# Side-chain variation in a minibinder directed at a fibronectin type-III domain of human Tie-1

Target, a fibronectin type-III domain of the receptor tyrosine kinase Tie-1: QPWLEGWHVEGTDRLRVSWSLPLVPGPLVGDGFLLRLWDGTRGQERRENVSSPQARTALLTGLTPGTHYQLDVQLYHCTLLGPASPPAHVLLPPS

Starting binder, 70 residues: SEKEEEKRRMMRPLEEKLRRYLRYVDEAAAEARAAEEGGGEAPYTLREFSQARQYLKDYYGSLLEQVAAQ

Modelled complex:
């Protein structure tokens, strides 16, 4: 599975996320990453597709200040989802 | 049944990818071992090869389980 390396709140409504994979010799594995962001306050889930298997960072925008989010990342193959990272719990400060 | 045949059709390419990737990793590990015996440098450690193998098994195993469960 991928592993979340870290995250950083930028401004009031953005989150920069980074992740890693184990090194694998040879061709790239998978088609891209799916980031899942669950809004615990509103019971809603948001999904962000990063269609590059080389990607290791993403900027999530349009987030709500003062909200607790749960975040994970997973490598996908076509419509199939690989194992997700352990979740991160992120609290965006109120604006 | 038709459903079981469709599952096998979806699983077969994933199984083949796993086999190919594992073979690639094993061949790379053998080349690295031979290079070390000859005094060269290997690009990956034995631990990294082992981790890569396990990662590929876990990843493709999870995909295969999802197909089988459909």
């Amino acid at each position: 599975q991928p592993w979340l390396e870290g995250w950083h709140v930028e401004g009031t409504d953005r989150l920069r996320v980074s992740w890693s994979l184990p090194l694998v010799p040879g061709p790239l594995v998978g088609d891209g990453f799916l980031l899942r962001l669950w809004d615990g306050t509103r019971g809603q889930e948001r999904r962000e597709n990063v269609s590059s298997p080389q990607a290791r960072t993403a900027l999530l925008t349009g987030l709500t200040p003062g909200t607790h989010y749960q975040l994970d990342v997973q490598l996908y193959h076509c419509t199939l989802l690989g194992p997700a990272s352990p979740p991160a719990h992120v609290l965006l400060p109120p604006s | 049944s038709e459903k079981e045949e469709e599952k096998r059709r979806m699983m077969r390419p994933l199984e083949e990818k796993l086999r190919r990737y594992l073979r690639y990793v094993d061949e790379a590990a053998a080349e690295a071992r031979a290079a070390e015996e000859g005094g060269g440098e290997a690009p990956y450690t034995l631990r990294e090869f082992s981790q890569a193998r396990q990662y590929l098994k876990d990843y493709y195993g999870s995909l295969l389980e999802q197909v089988a469960a459909q």

The site comprised a largely nonpolar, proline-rich target loop (L21 to V29), the strand residues L75 to H77 and L80 to G82, and the nearby Q1 and P83. The binder faced it with two helices and their connecting loop. All structures and binding outcomes were computational estimates, and none was measured. In each round, a script applied changes to the best design so far, termed the template.

1. The first change was Y60F, in the binder's second helix, where the tyrosine rested against target V29. According to the structural model, Y60F increased binding, and the variant became the template. The phenylalanine kept the V29 contact, and binder Y21 gained packing against target L28. A ring without a polar hydroxyl probably suited the nonpolar valine better.

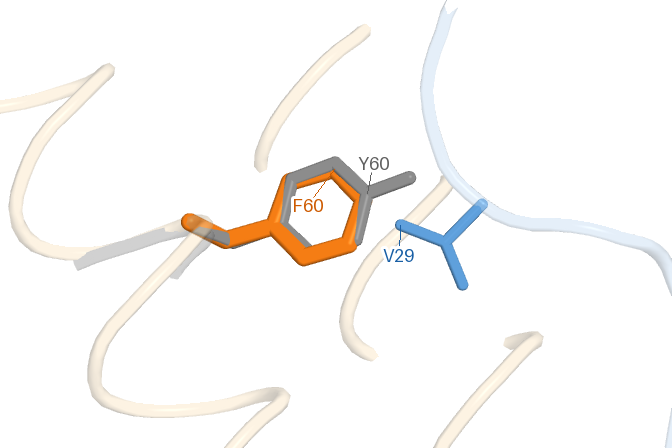
Y60F beside target V29, with the old side chain in gray, the new one in orange and the target in blue. Only one of the repeated predictions is pictured each time, with dashes for its possible hydrogen bonds; only those that persist from model to model count as bonds in the text.

2. A28I+Y55L+Q66M altered binder A28, which touched target P25; Y55, which lay against target Q1, P22 and V24; and Q66, which hydrogen-bonded to the backbone of target L81. Versus the template, this variant was probably a far weaker binder. It could not be placed reliably on the target, and the round did not separate the effects of its changes.

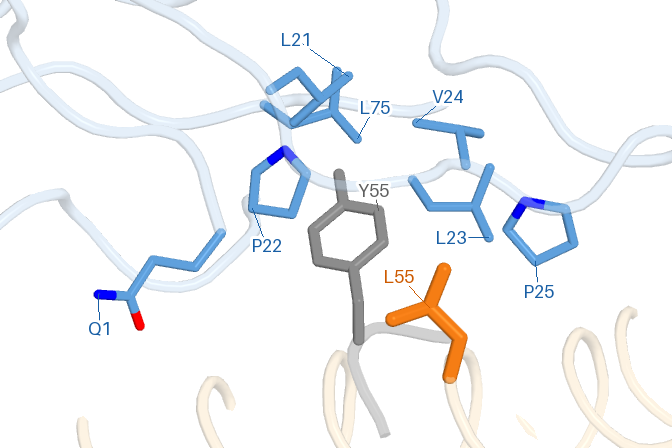
The Y55L change of round 2, with target Q1, L21 to P25 and L75.

3. Y55L was next made alone, replacing the second-helix ring that met target Q1, P22 and V24. With Y55L in place, the target was predicted to be engaged far worse than by the template. No dependable binding mode emerged. Leucine is hydrophobic but shorter and branched, so it may have failed to cover the surface reached by the flat ring.

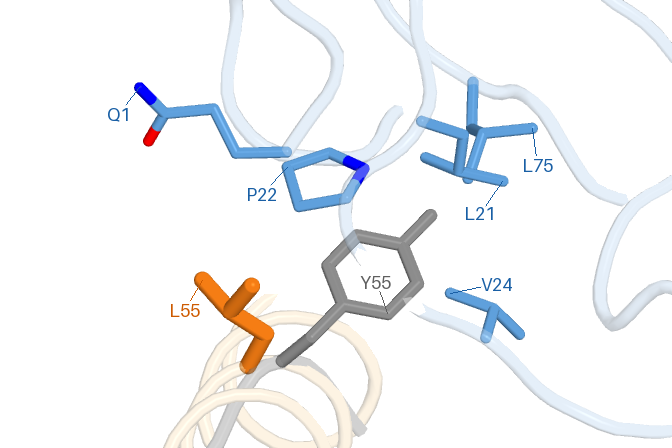
Y55L among target Q1, L21, P22, V24 and L75.

4. Y21N+Y24I+L63S involved both binder helices. Y21 had lain along target P27, L28 and V29 and hydrogen-bonded to the L28 backbone, Y24 had covered target G26 and P27, and L63 had met target H77 and L80. The model indicated a large decrease in binding and gave no trustworthy arrangement of the complex. Smaller side chains plausibly removed packing at both ends of the site, although no single change could be blamed.

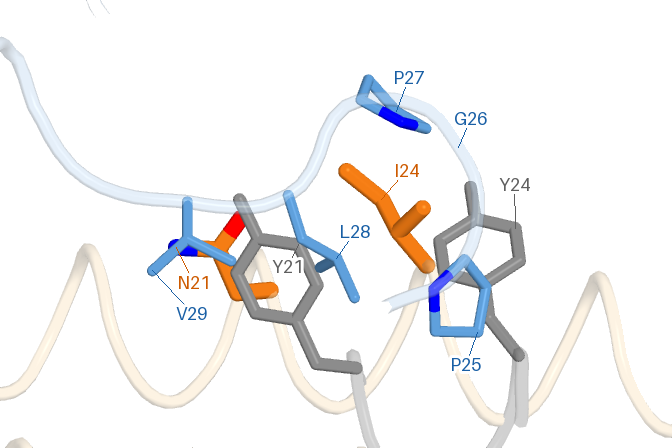
Y21N and Y24I beside target residues P25 to V29.

5. Y55R put arginine in place of the tyrosine that contacted target Q1, P22 and V24. Compared with the template, the variant was expected to bind far more weakly, and its position on the target was unresolved. A flexible, charged side chain was presumably a poor partner for proline and valine.

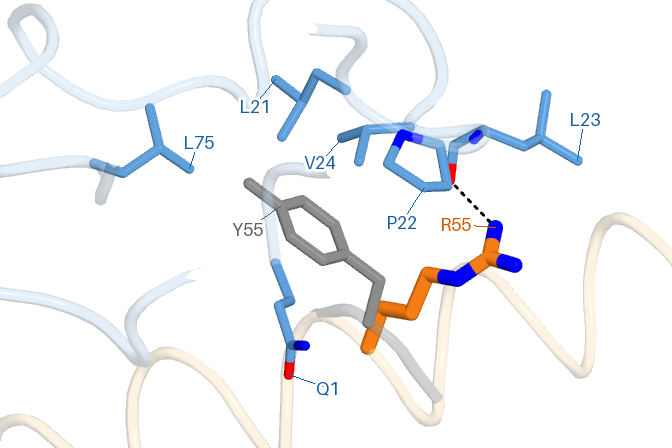
Y55R with target Q1, L21 to V24 and L75.

6. Y55M offered methionine to the same patch of target Q1, P22 and V24. With this change, modelled engagement was far worse than the template's, again without a credible binding geometry. Together with the leucine result, this suggested that hydrophobicity alone was insufficient at binder position 55.

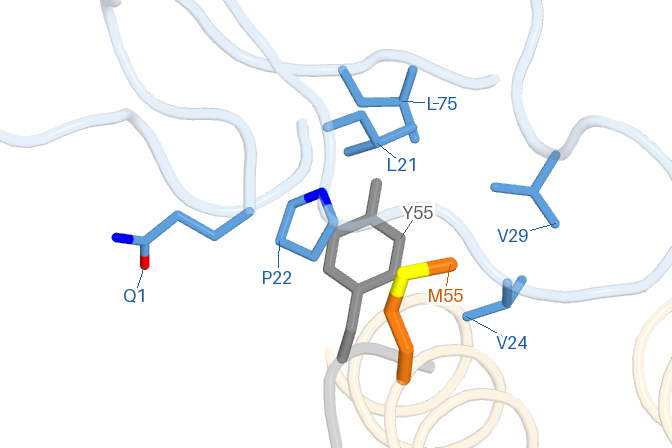
Y55M with target Q1, L21, P22, V24, V29 and L75.

7. Y21L replaced the first-helix tyrosine that spanned target P27 to V29 and hydrogen-bonded to the L28 backbone. According to the model, it greatly decreased binding. The leucine reached only P27, the hydrogen bond was gone, and binder K17 lost contact with target H77. Tyrosine's reach and its hydroxyl may both have mattered, but this change could not distinguish them.

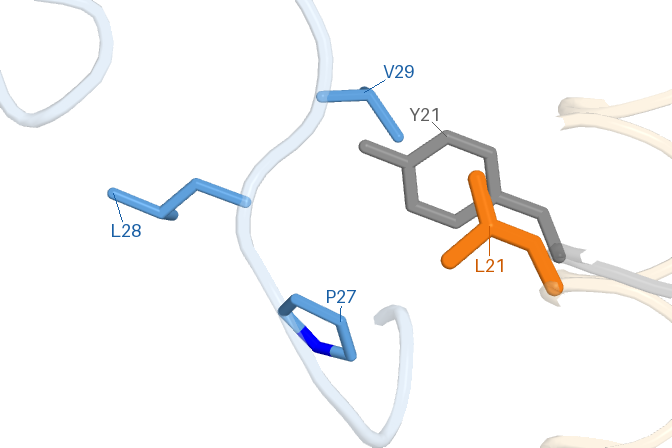
Y21L beside target P27, L28 and V29.

8. Y24P introduced proline into the first helix, where the tyrosine had covered target G26 and P27. Versus the template, this variant was probably the weaker binder. The proline touched only G26, and binder L14 no longer met target H77. Its short reach and its tendency to distort helices were both plausible causes.

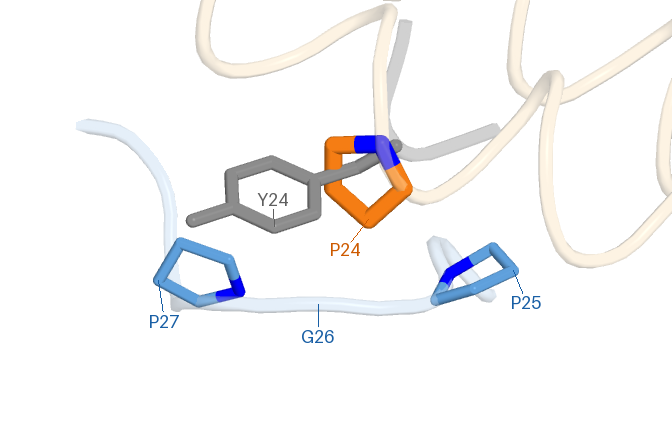
Y24P beside target P25, G26 and P27.

9. Y44F removed the hydroxyl from a tyrosine in the binder's connecting loop, which leaned on target L23 and P25. With Y44F in place, predicted engagement was far worse than with the template, and no reliable complex was obtained. The contacts did not explain this, since the tyrosine had shown no hydrogen bond to the target.

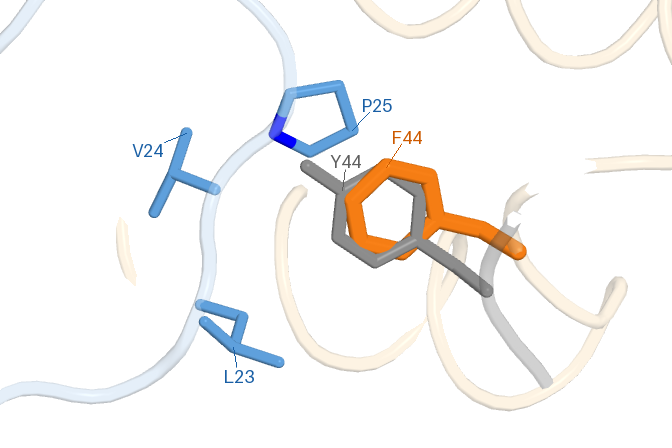
Y44F beside target L23, V24 and P25.

10. Y55F removed the hydroxyl from the tyrosine facing target Q1, P22 and V24. In the structural model this increased binding, and the change joined Y60F in the template. The phenylalanine gave up Q1, kept P22 and V24, and added target L21 and V29. It apparently preserved the aromatic shape that leucine, arginine and methionine lacked while settling into more hydrophobic surroundings.

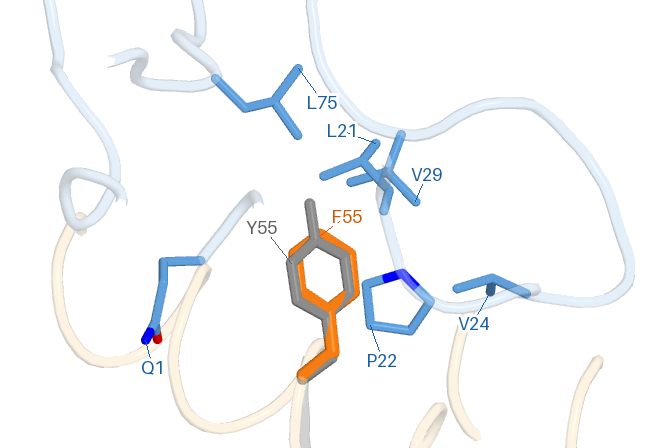
Y55F among target Q1, L21, P22, V24, V29 and L75.

11. D58K reversed the charge of a second-helix residue that only grazed target P83. The variant was probably about as good a binder as the template, and it was not carried forward. The lysine lay against P83, while binder L14 lost its contact with target H77. Charge seemed to matter little at this peripheral position.

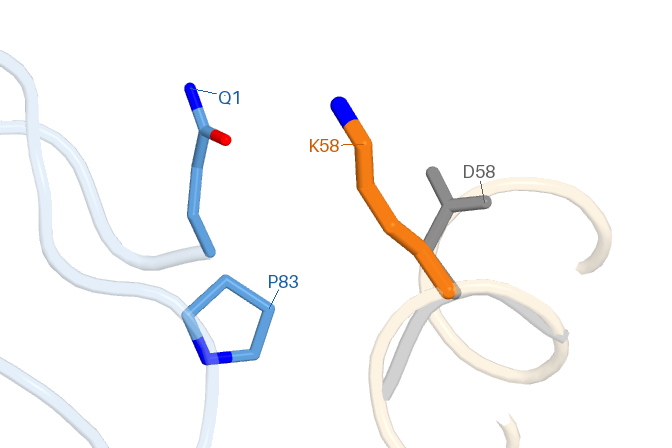
D58K near target Q1 and P83.

12. Y59R replaced a second-helix tyrosine that sat against target V29, L75 and G82 and hydrogen-bonded to the backbone of target Y76 and H77. With arginine there, computed engagement fell far below the template's. The binder had no well-defined placement, perhaps because a charge was costly to bury between the target's loop and strands.

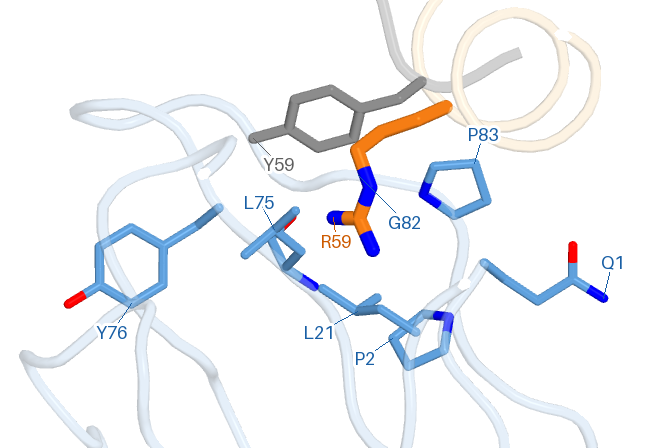
Y59R laid onto the template's pose, with target residues including L75, Y76, G82 and P83.

13. Y59I substituted isoleucine for the same tyrosine, which bridged target V29 and the strands around L75 and G82. According to the model, binding decreased sharply, and no convincing bound arrangement was found. Although nonpolar, a short, beta-branched side chain probably could not fill the space occupied by the ring.

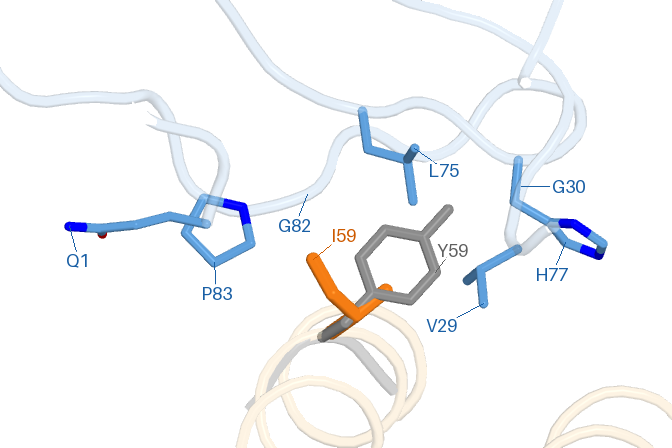
Y59I with target residues including V29, L75, H77 and G82.

14. Y24W+F55V+L63W changed binder Y24, which touched target G26 and P27; F55, which met target L21, P22, V24 and V29; and L63, which rested on target H77 and L80. Versus the template, the variant was probably a much weaker binder, and its orientation remained uncertain. Losing the ring at position 55 was a plausible cause given earlier rounds, but either tryptophan could also have contributed.

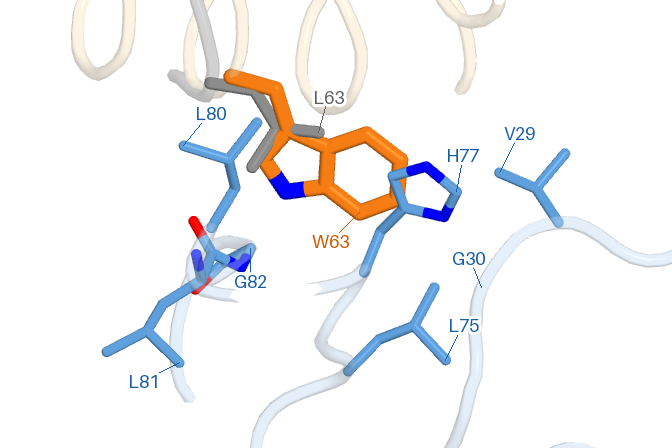
The L63W change of round 14, with target residues including L75, H77 and L80.

15. L63Y placed tyrosine where the second-helix leucine had met target H77 and L80. With L63Y in place, the target was expected to be engaged far less well than by the template. The model offered no secure placement, so crowding of the strand surface by the larger ring remained only a possible explanation.

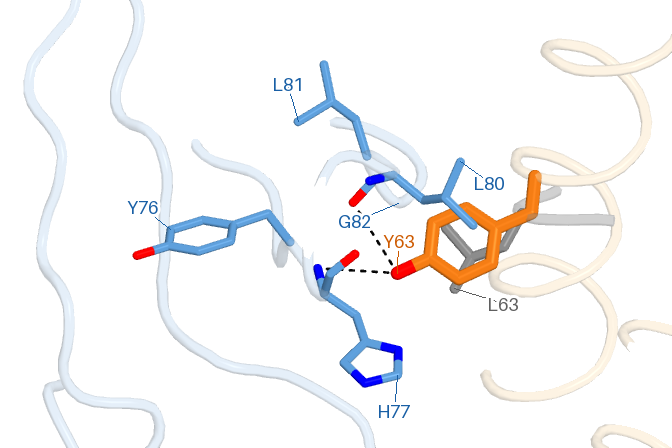
L63Y beside target Y76, H77 and L80 to G82.

16. A52F+S62Q+Q70F altered binder A52, which touched target V24; S62, which touched target P83; and the terminal Q70, which just brushed target L80. The model indicated decreased binding. Binder F52 reached target V24 and P25, Q62 contacted target G82 and P83 and hydrogen-bonded to the L81 and G82 backbone, and F70 found no lasting partner. Binder L63 and Q66 gained packing on target L81, and Y24 shifted from target P27 to P25, but K17 and A28 lost target H77 and P25, respectively. The added bulk may have displaced the first helix, although no change was isolated.

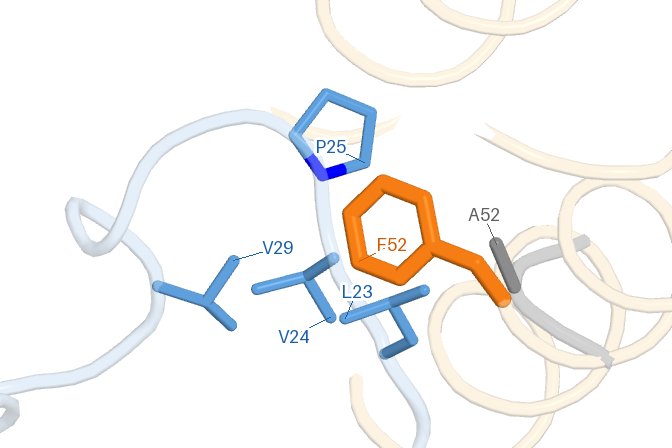
The A52F change of round 16, with target L23, V24, P25 and V29.

17. L63V shortened the binder side chain lying on target H77 and L80. Relative to the template, this variant was probably a far weaker binder. The valine kept both partners, binder Y24 and Y59 gained packing on target P25 and Y76, and S62 hydrogen-bonded to the target L81 backbone. However, binder K17, F60 and V67 lost target H77, V29 and L80, respectively. Valine's shape and lower helix propensity may have disturbed the surrounding fit, though the contacts did not fully explain so large an effect.

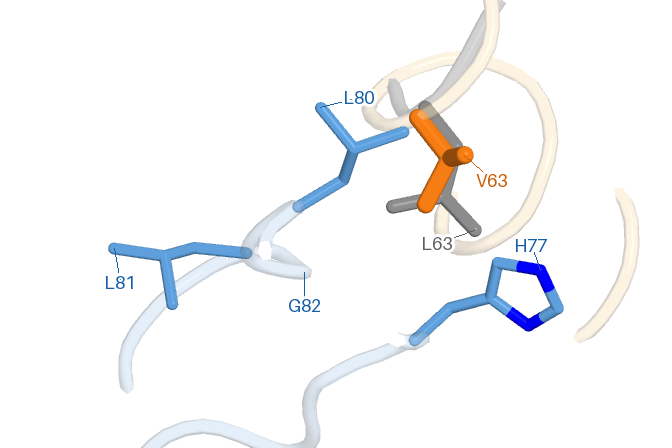
L63V beside target H77, L80, L81 and G82.

18. Y24M+F49L+Y59F changed binder Y24, which covered target G26 and P27; F49, which scarcely reached target P25; and Y59, which met target V29, L75 and G82 and hydrogen-bonded to the Y76 and H77 backbone. With these changes, the target was predicted to be engaged better than by the template, and all were carried forward. Binder M24 spanned target P25 to P27, L49 settled on P25, and F59 kept the ring's earlier partners while exchanging the hydrogen bonds for packing on Y76 and H77. Binder Y21 gained target V24 and F55 gained target L75, whereas L14 and A28 lost their contacts. Closer nonpolar packing probably outweighed the lost bonds, but no single change could be credited.

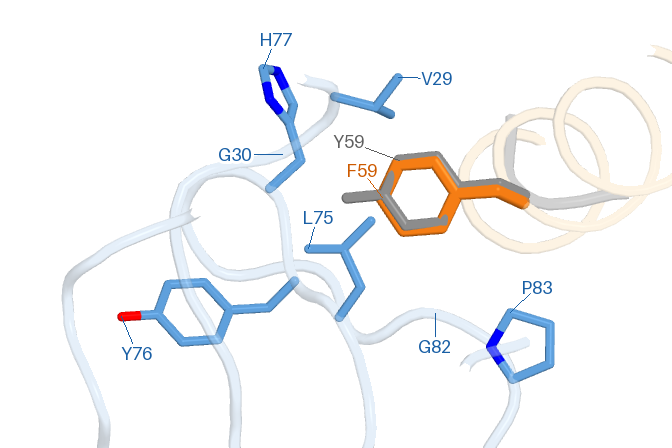
The Y59F change of round 18, with target residues including V29, L75 to H77 and G82.

19. F55I replaced the ring that now contacted target L21, P22, V24, V29 and L75. According to the structural model, it greatly decreased binding, and the complex could not be modelled with confidence. As with the other non-aromatic residues tried here, the likely deficit was the broad, flat face of the ring.

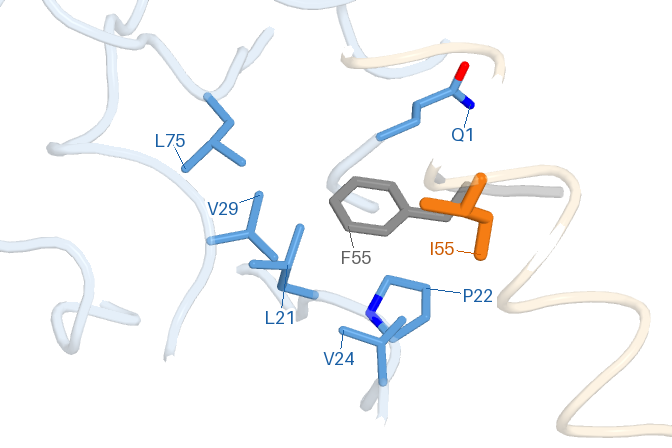
F55I among target Q1, L21, P22, V24, V29 and L75.

The best design overall was the template from round 18, carrying Y24M+F49L+Y55F+Y59F+Y60F. It was predicted to bind far better than the starting binder, and its interface was modelled with confidence.

Final sequence: SEKEEEKRRMMRPLEEKLRRYLRMVDEAAAEARAAEEGGGEAPYTLRELSQARQFLKDFFGSLLEQVAAQ

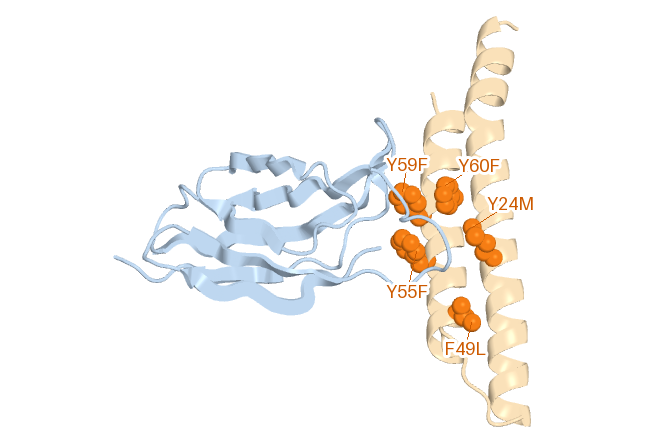
The final complex, with the target in pale blue, the binder in pale orange and the side chains that differ from the start as orange spheres.

Taken together, the predictions favored a largely hydrophobic binder face with aromatic rings at positions 55 and 59, bridging the target's proline-rich loop and its strands. Phenylalanine was the best residue tried at 55 and was preferred to tyrosine at 60, beside target V29. It also served at 59 without backbone hydrogen bonds, although it was tested only together with M24 and L49, which supplied nonpolar contacts around target P25. Removing hydroxyls was not a general rule: the predictions favored tyrosine at binder position 44, against target L23 to P25. They also favored tyrosine over leucine at 21, where it hydrogen-bonded to the target loop's backbone. Binder position 63, on target H77 and L80, was best served by leucine, while 58 tolerated either charge.

The changes to avoid, on these predictions, were aliphatic or charged residues at binder positions 55 and 59, proline at 24, and either a bulky ring or a shorter side chain at 63. Added contacts did not by themselves improve predicted binding, and they were best judged alongside the packing lost elsewhere in the interface.